# Refining a minibinder against a Roadblock/LAMTOR2 domain protein

Target, a Roadblock/LAMTOR2 domain-containing protein from Pleurocapsa sp. SU_196_0: MNADIISHAIYDIRQSISEAMITSNLTGPEGVVLVSYNANAAIGFAATLTDFVKDTLKASGFAALGRLQMARFSNNALGVTFVKGDYAWFMLLDLNKVSLGMVTTYVTPRATRALDAAIECVALEVLL

Starting binder, 67 residues: DEYDLEGPILFLAPAESPEEQARLSRRFFEFQAGYLERFLAGDEPVSALKRYVARRYLELVREALAQ

The site combines a strand edge, target Arg67 to Ser74, with a largely hydrophobic helical face, target Gly44 to Phe62. The binder pairs its own strand with that edge and lays two helices against the face.

All structures and outcomes here are computed, and none has been measured. Each round makes substitutions in the reference, the best binder so far. Residues belong to the binder unless marked as the target's.

## Round 1

Changing leucine 5 to tyrosine, phenylalanine 31 to tyrosine and lysine 50 to arginine is expected to reduce affinity. No reliable pose emerges, so only the old contacts offer clues. Leu5 sits in a loop against target Phe45, Leu49 and Phe73, a greasy pocket that may not suit a hydroxyl group. The starting design remains the reference.

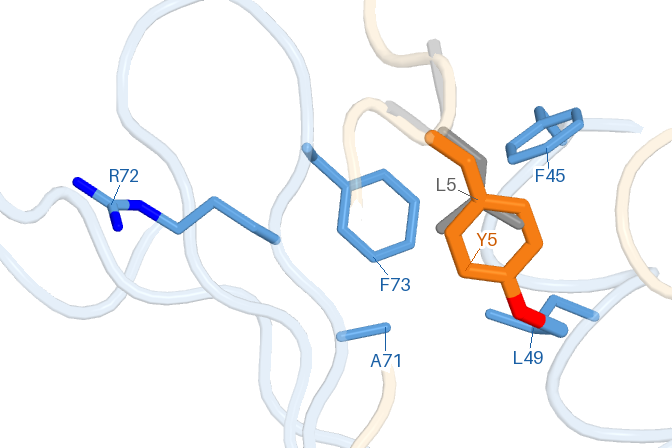
Leucine 5 to tyrosine near target Phe45, Leu49 and Phe73, with the old side chain gray, the new one orange and target residues blue. Throughout, dashed lines are the polar contacts of just the one model drawn; the discussion ignores those that don't recur across predictions.

## Round 2

With aspartate 4 to glycine, phenylalanine 31 to glutamate and leucine 36 to isoleucine, predicted binding is reduced, and the binder's placement is uncertain. Glycine may loosen the loop that hydrogen-bonds to target Ser74, while glutamate puts a charge where a ring rested on target Ala59 and Ser60.

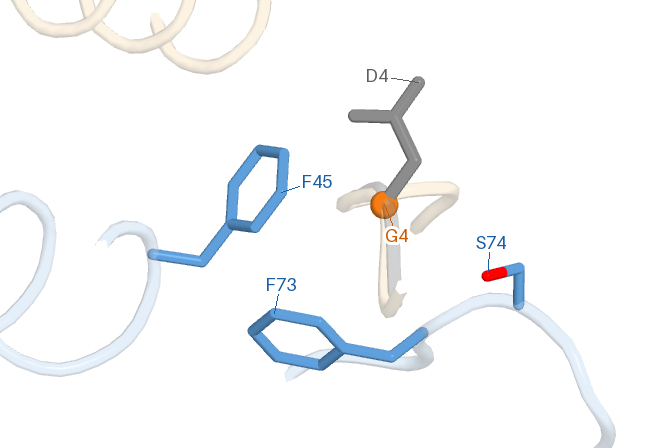
Aspartate 4 to glycine beside target Phe45, Phe73 and Ser74.

## Round 3

Proline 8 to glutamate, leucine 12 to methionine and phenylalanine 28 to isoleucine make the modelled interaction stronger. Both strand positions keep their backbone bonds, to target Arg72 and Leu68 respectively. In the first helix, Ile28 holds target Phe62 but gives up target Thr56 and Leu57, while Ile9 and Phe11 gain target Gln69. The smaller side chain may let the strand settle closer, or removing proline may favor pairing. All three carry forward as the new reference.

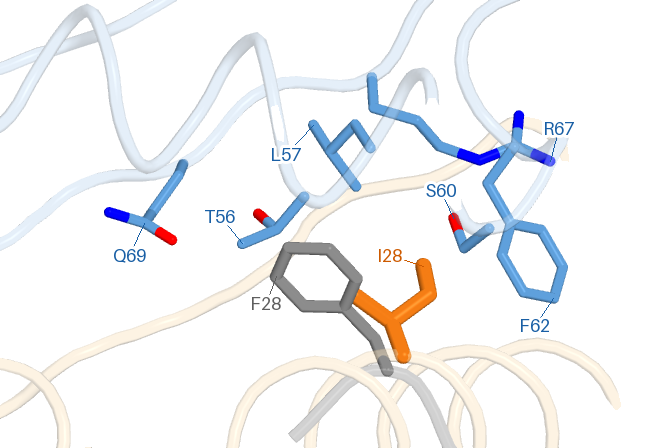
Phenylalanine 28 to isoleucine near target Thr56, Leu57 and Phe62.

## Round 4

After isoleucine 9 to valine, leucine 10 to valine and arginine 27 to glutamate, predicted binding is essentially unchanged. Val9 still meets target Gln69, and Val10 keeps the backbone bond to target Met70, as befits a residue comfortable in strands. Glu27 leans on target Phe62, which arginine only grazed. The reference stays.

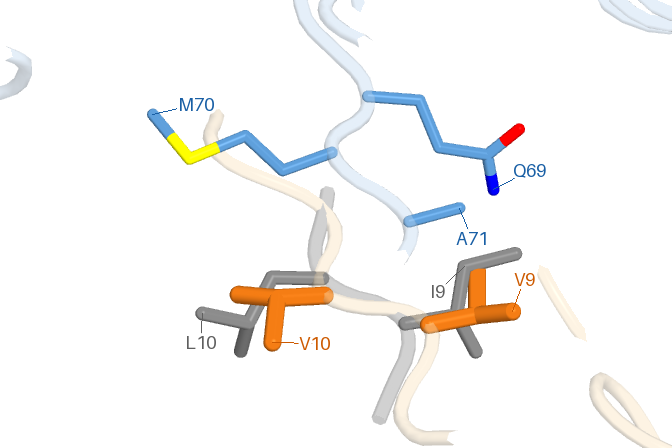
Isoleucine 9 and leucine 10, each to valine, along target Gln69, Met70 and Ala71.

## Round 5

Leucine 10 to valine, alanine 13 to aspartate, leucine 49 to glutamate and tyrosine 57 to leucine weaken the modelled interaction. Asp13 gains a salt bridge to target Arg67, and Glu49 a hydrogen bond to target Thr48. However, Leu57 in the second helix reaches only target Leu49, losing the ring's contacts with target Phe52, Val53 and Gln69. The new polar bonds probably cannot repay that packing.

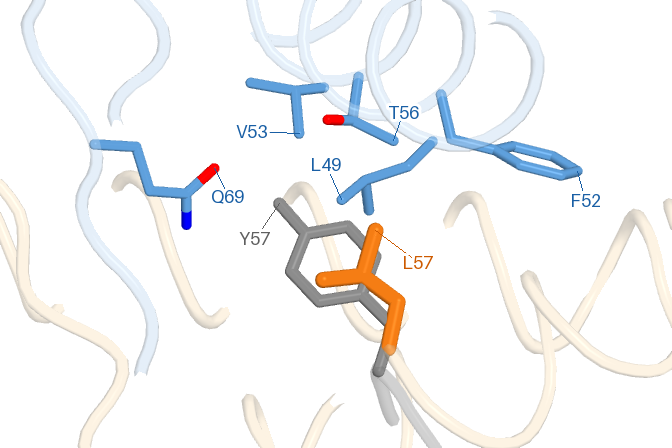
Tyrosine 57 to leucine near target Leu49, Phe52, Val53 and Gln69.

## Round 6

Alanine 13 to isoleucine, tyrosine 35 to asparagine and tyrosine 52 to phenylalanine are expected to reduce affinity sharply. The model finds no dependable arrangement. Tyr35 covered target Thr56 and Ala59, and short, polar asparagine may leave them exposed, though the other substitutions could also contribute.

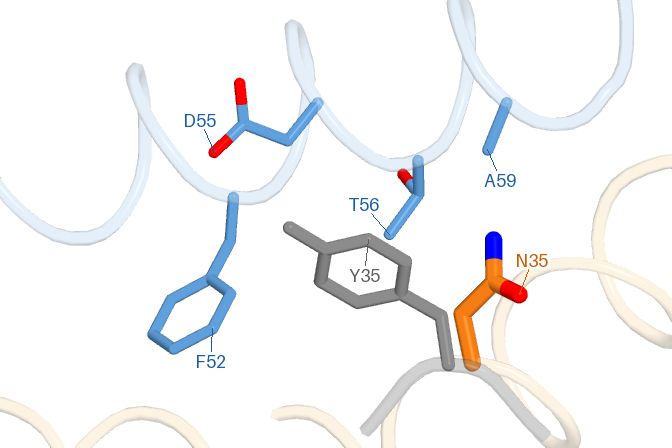
Tyrosine 35 to asparagine near target Phe52, Thr56 and Ala59.

## Round 7

Predicted binding is reduced by aspartate 4 to glutamate, glutamate 8 to methionine and phenylalanine 31 to leucine. Glu4 retains the bonds to target Ser74 but leaves target Phe45. Met8 loses the backbone bond to target Arg72, and Leu31 shifts from target Ala59 toward target Phe62. Looser contact along the loop and strand is a plausible cause.

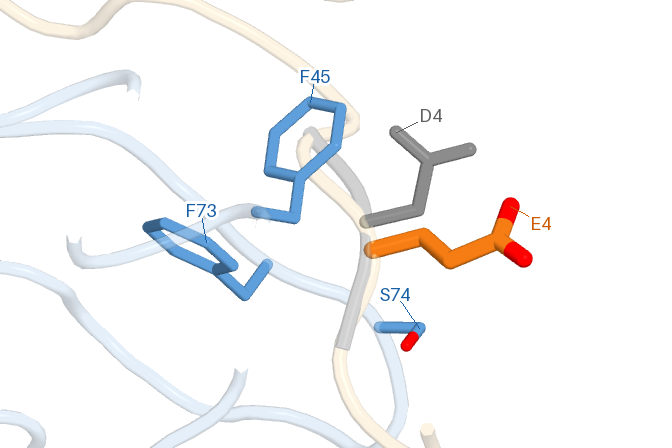
Aspartate 4 to glutamate beside target Phe45, Phe73 and Ser74.

## Round 8

The modelled interaction gets much weaker with isoleucine 9 to valine, methionine 12 to glutamate, arginine 27 to glutamate and isoleucine 28 to phenylalanine. Phe28 regains target Thr56 and Leu57, but Val9 and Phe11 both leave target Gln69. Glu12 brings a charge against hydrophobic target Leu68. Either that mismatch or crowding by the restored ring could be costly.

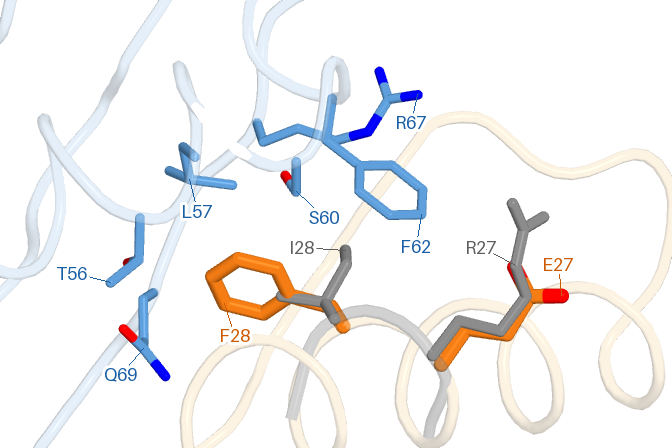
Isoleucine 28 to phenylalanine and arginine 27 to glutamate near target Thr56, Leu57 and Phe62.

## Round 9

Leucine 5 to tryptophan, glutamine 32 to asparagine and alanine 54 to arginine greatly reduce predicted binding. Without a credible pose, the causes are conjecture. Tryptophan may overfill the pocket at target Phe73, asparagine may fall short of glutamine's hydrogen bond to target Thr56, and arginine may not fit where alanine touched target Phe52.

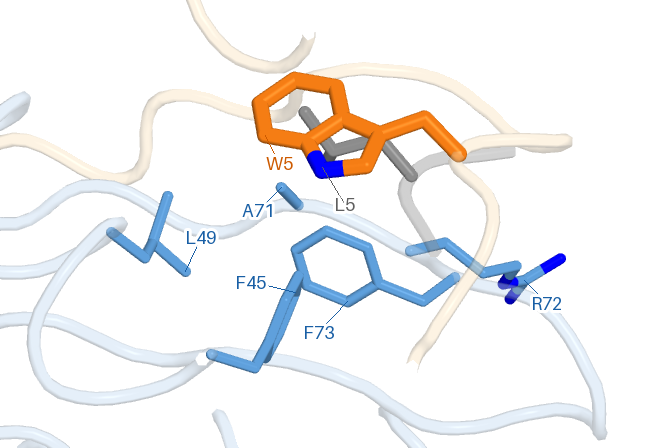
Leucine 5 to tryptophan near target Phe45, Leu49 and Phe73.

## Round 10

Glutamate 6 to lysine, glutamate 8 to aspartate and methionine 12 to tryptophan leave the modelled interaction about as strong as before. Lys6 keeps its backbone bond to target Arg72 despite the charge reversal, while Asp8 trades its own for side-chain packing. Trp12 still lies on target Leu68. These positions appear to allow some variety, and the reference stands.

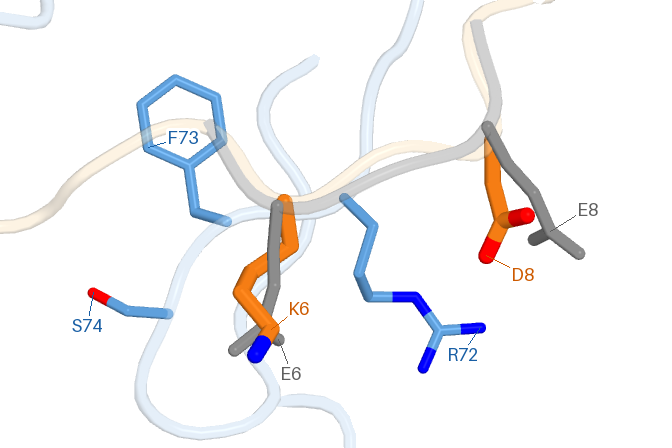
Glutamate 6 to lysine and glutamate 8 to aspartate beside target Arg72, Phe73 and Ser74.

## Round 11

A large drop in affinity is predicted for glutamate 8 to tyrosine, arginine 27 to leucine, isoleucine 28 to tyrosine and arginine 56 to leucine. The complex cannot be placed with confidence. Both arginines made only marginal target contact, so suspicion falls partly on the bulky Tyr28 near target Phe62.

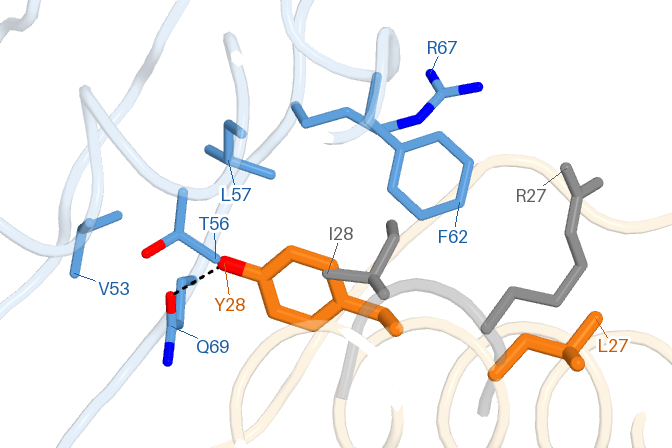
Isoleucine 28 to tyrosine and arginine 27 to leucine near target Leu57 and Phe62.

## Round 12

With methionine 12 to tyrosine, arginine 27 to glutamate and isoleucine 28 to phenylalanine, predicted binding is greatly reduced. Tyr12 preserves the contacts with target Leu68. As in round 8, Phe28 spreads over target Thr56 and Leu57 while Phe11 loses target Gln69, and here Gly7 also loses its bond to target Arg72. The repetition suggests the ring is unhelpful, although it is never tested alone.

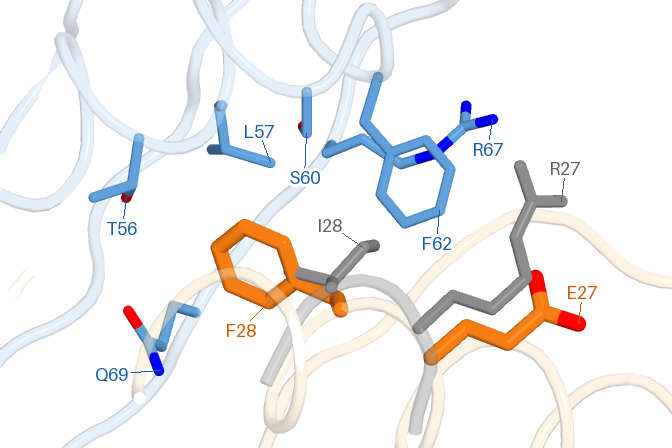
Isoleucine 28 to phenylalanine and arginine 27 to glutamate near target Leu57, Phe62 and Gln69.

## Round 13

Glutamate 2 to phenylalanine, aspartate 4 to asparagine and leucine 5 to phenylalanine are expected to reduce affinity. Phe2 bonds to target Ser74 through the backbone and Phe5 adds target Ala71, but Asn4 leaves target Phe45 and Tyr3 slips off target Ile22. A larger residue at position 5 may displace its neighbors.

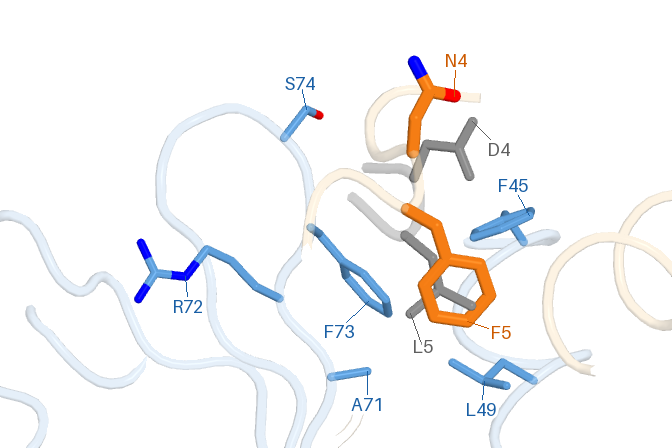
Leucine 5 to phenylalanine and aspartate 4 to asparagine near target Phe45, Ala71 and Phe73.

## Round 14

The modelled interaction becomes far weaker after tyrosine 3 to glutamate, leucine 10 to histidine and tyrosine 57 to tryptophan. No trustworthy pose remains. Glutamate seems a poor substitute for a ring lying on target Ile22, Ala77 and Leu92, and tryptophan may be too wide beside target Phe52 and Val53.

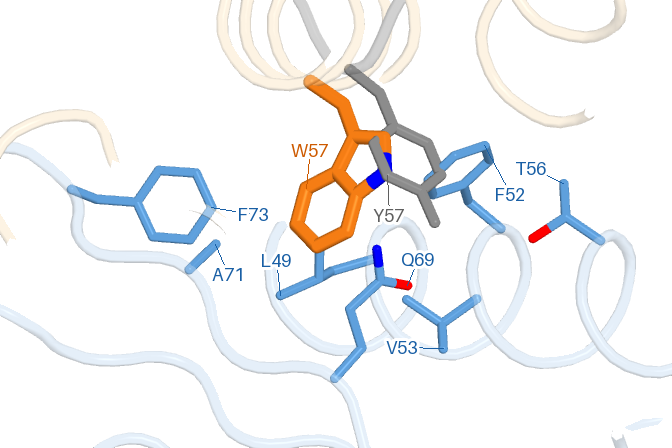
Tyrosine 57 to tryptophan near target Leu49, Phe52 and Val53.

## Round 15

Tyrosine 3 to isoleucine, phenylalanine 31 to isoleucine, tyrosine 35 to methionine and leucine 36 to serine cut predicted binding steeply. Ile3 abandons the patch at target Ile22, Ala77 and Leu92 for target Phe73. Met35 keeps tyrosine's partners, but Ile31 loses target Ala59 and Ser36 scarcely reaches target Phe52. Hydrophobic character apparently needs sufficient reach too.

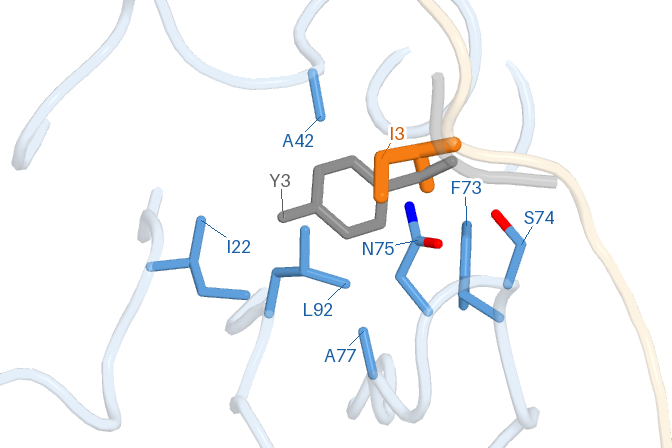
Tyrosine 3 to isoleucine near target Ile22, Phe73, Ala77 and Leu92.

## Round 16

Predicted binding is strongly reduced by glutamate 8 to proline, methionine 12 to leucine and arginine 27 to glutamate. Leu12 adds target Met70 and Glu27 meets target Phe62, but Pro8 loses the backbone bond to target Arg72. Proline made that bond in the starting design, so the contacts do not fully explain the decline. Still, Ile28 is present here, hinting that the strand substitutions mattered in round 3.

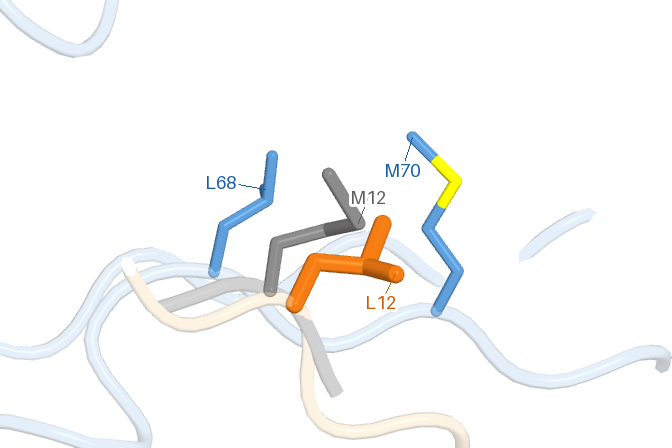
Methionine 12 to leucine beside target Leu68 and Met70.

## Round 17

Leucine 10 to valine, arginine 27 to glutamate, leucine 49 to arginine and tyrosine 57 to phenylalanine are expected to enhance affinity. Phe57 gives up the hydrogen bond to target Gln69 but keeps the ring's packing, so the hydroxyl seems dispensable. Arg49 still lies on target Gly44 and Phe45. Val10 now packs against target Met70, and Glu8 forms a salt bridge with target Arg72. Val10 and Glu27 were part of the neutral round 4, which points tentatively to the other pair. All four enter the reference.

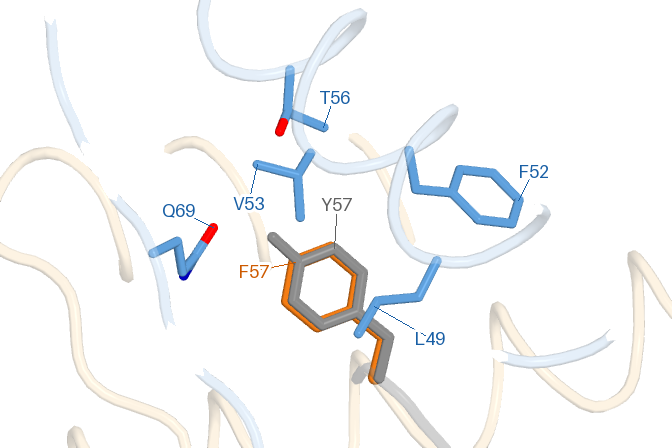
Tyrosine 57 to phenylalanine near target Leu49, Phe52, Val53 and Gln69.

## Round 18

Aspartate 4 to asparagine, glutamate 8 to glutamine, phenylalanine 11 to tryptophan and phenylalanine 39 to leucine make the modelled interaction much weaker. Asn4 again leaves target Phe45, and neutral Gln8 has a backbone bond to target Arg72 in place of the salt bridge. Trp11 shifts from target Arg67 toward target Leu68 and Gln69, while Leu39 only brushes target Phe52. These losses may add up.

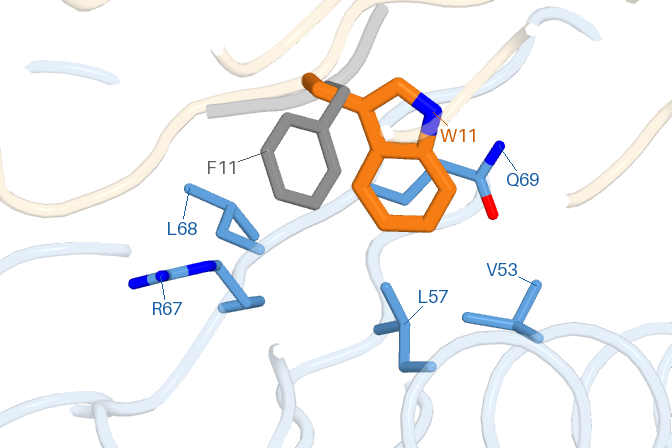
Phenylalanine 11 to tryptophan near target Leu57, Arg67, Leu68 and Gln69.

## Round 19

With isoleucine 9 to valine, alanine 15 to glycine and leucine 60 to tyrosine, predicted binding is improved. Val9 keeps target Gln69, and neither Gly15 nor Tyr60 touches the target consistently. Elsewhere, Leu5, Pro14 and Tyr35 gain target Phe45, Leu68 and Phe52 respectively, while the Glu8 salt bridge disappears. The substituted residues' own contacts do not explain the gain, which may be indirect. All three are kept.

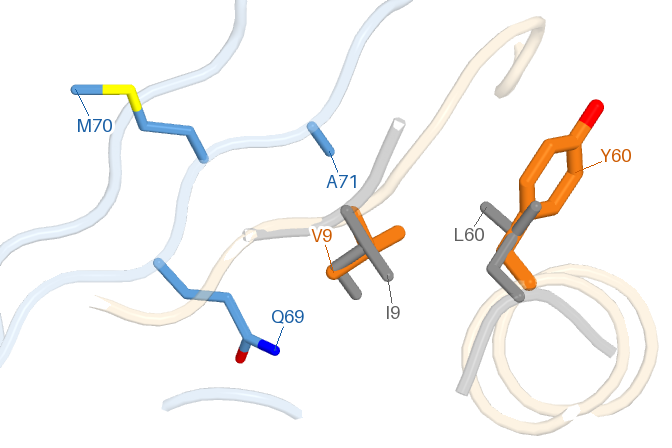
Isoleucine 9 to valine and leucine 60 to tyrosine, with target Gln69, Met70 and Ala71.

## What the predictions favor

The best design combines rounds 3, 17 and 19. Its interface is confidently modelled, and its predicted binding is far better than at the start.

Final binder: DEYDLEGEVVFMAPGESPEEQARLSREIFEFQAGYLERFLAGDEPVSARKRYVARRFLEYVREALAQ

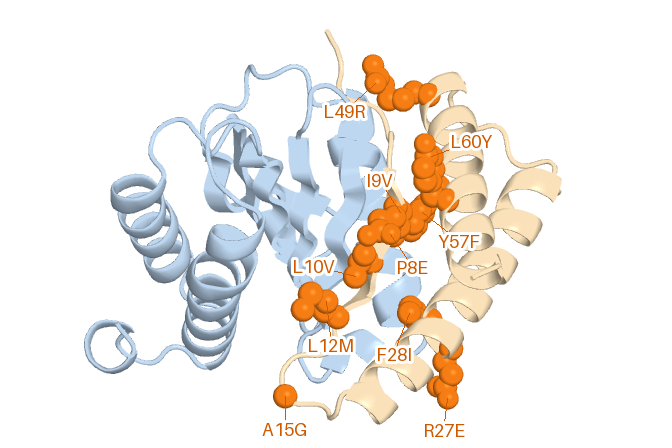
The final complex, with the target pale blue, the binder pale orange and side chains that differ from the start as orange spheres.

Because substitutions came in groups, these preferences are inferences. The predictions favor a loop and strand, positions 4 to 12, whose backbone pairs with target Ser74, Arg72, Met70 and Leu68. Along it, they prefer Asp4, Glu8, compact valines at 9 and 10, Phe11 against target Leu57, and an uncharged residue such as Met12 over target Leu68.

Hydrophobic side chains of the proper size supply the rest. Tyr3 covers target Ile22, Ala77 and Leu92, and Leu5 fits among target Phe45, Leu49 and Phe73. Ile28 meets target Phe62, while Phe31 and Tyr35 flank target Thr56, which hydrogen-bonds to Gln32. Leu36, Phe39, Val53, Ala54 and Phe57 surround target Phe52. Charged residues such as Glu27 and Arg49 are accepted at the rim.

Designs fare worse in the model with aromatic rings at 5 or 28, with leucine or tryptophan at 57, or with smaller replacements for the rings at 3, 31, 35 and 39. Avoid trading this packing for an extra hydrogen bond or salt bridge.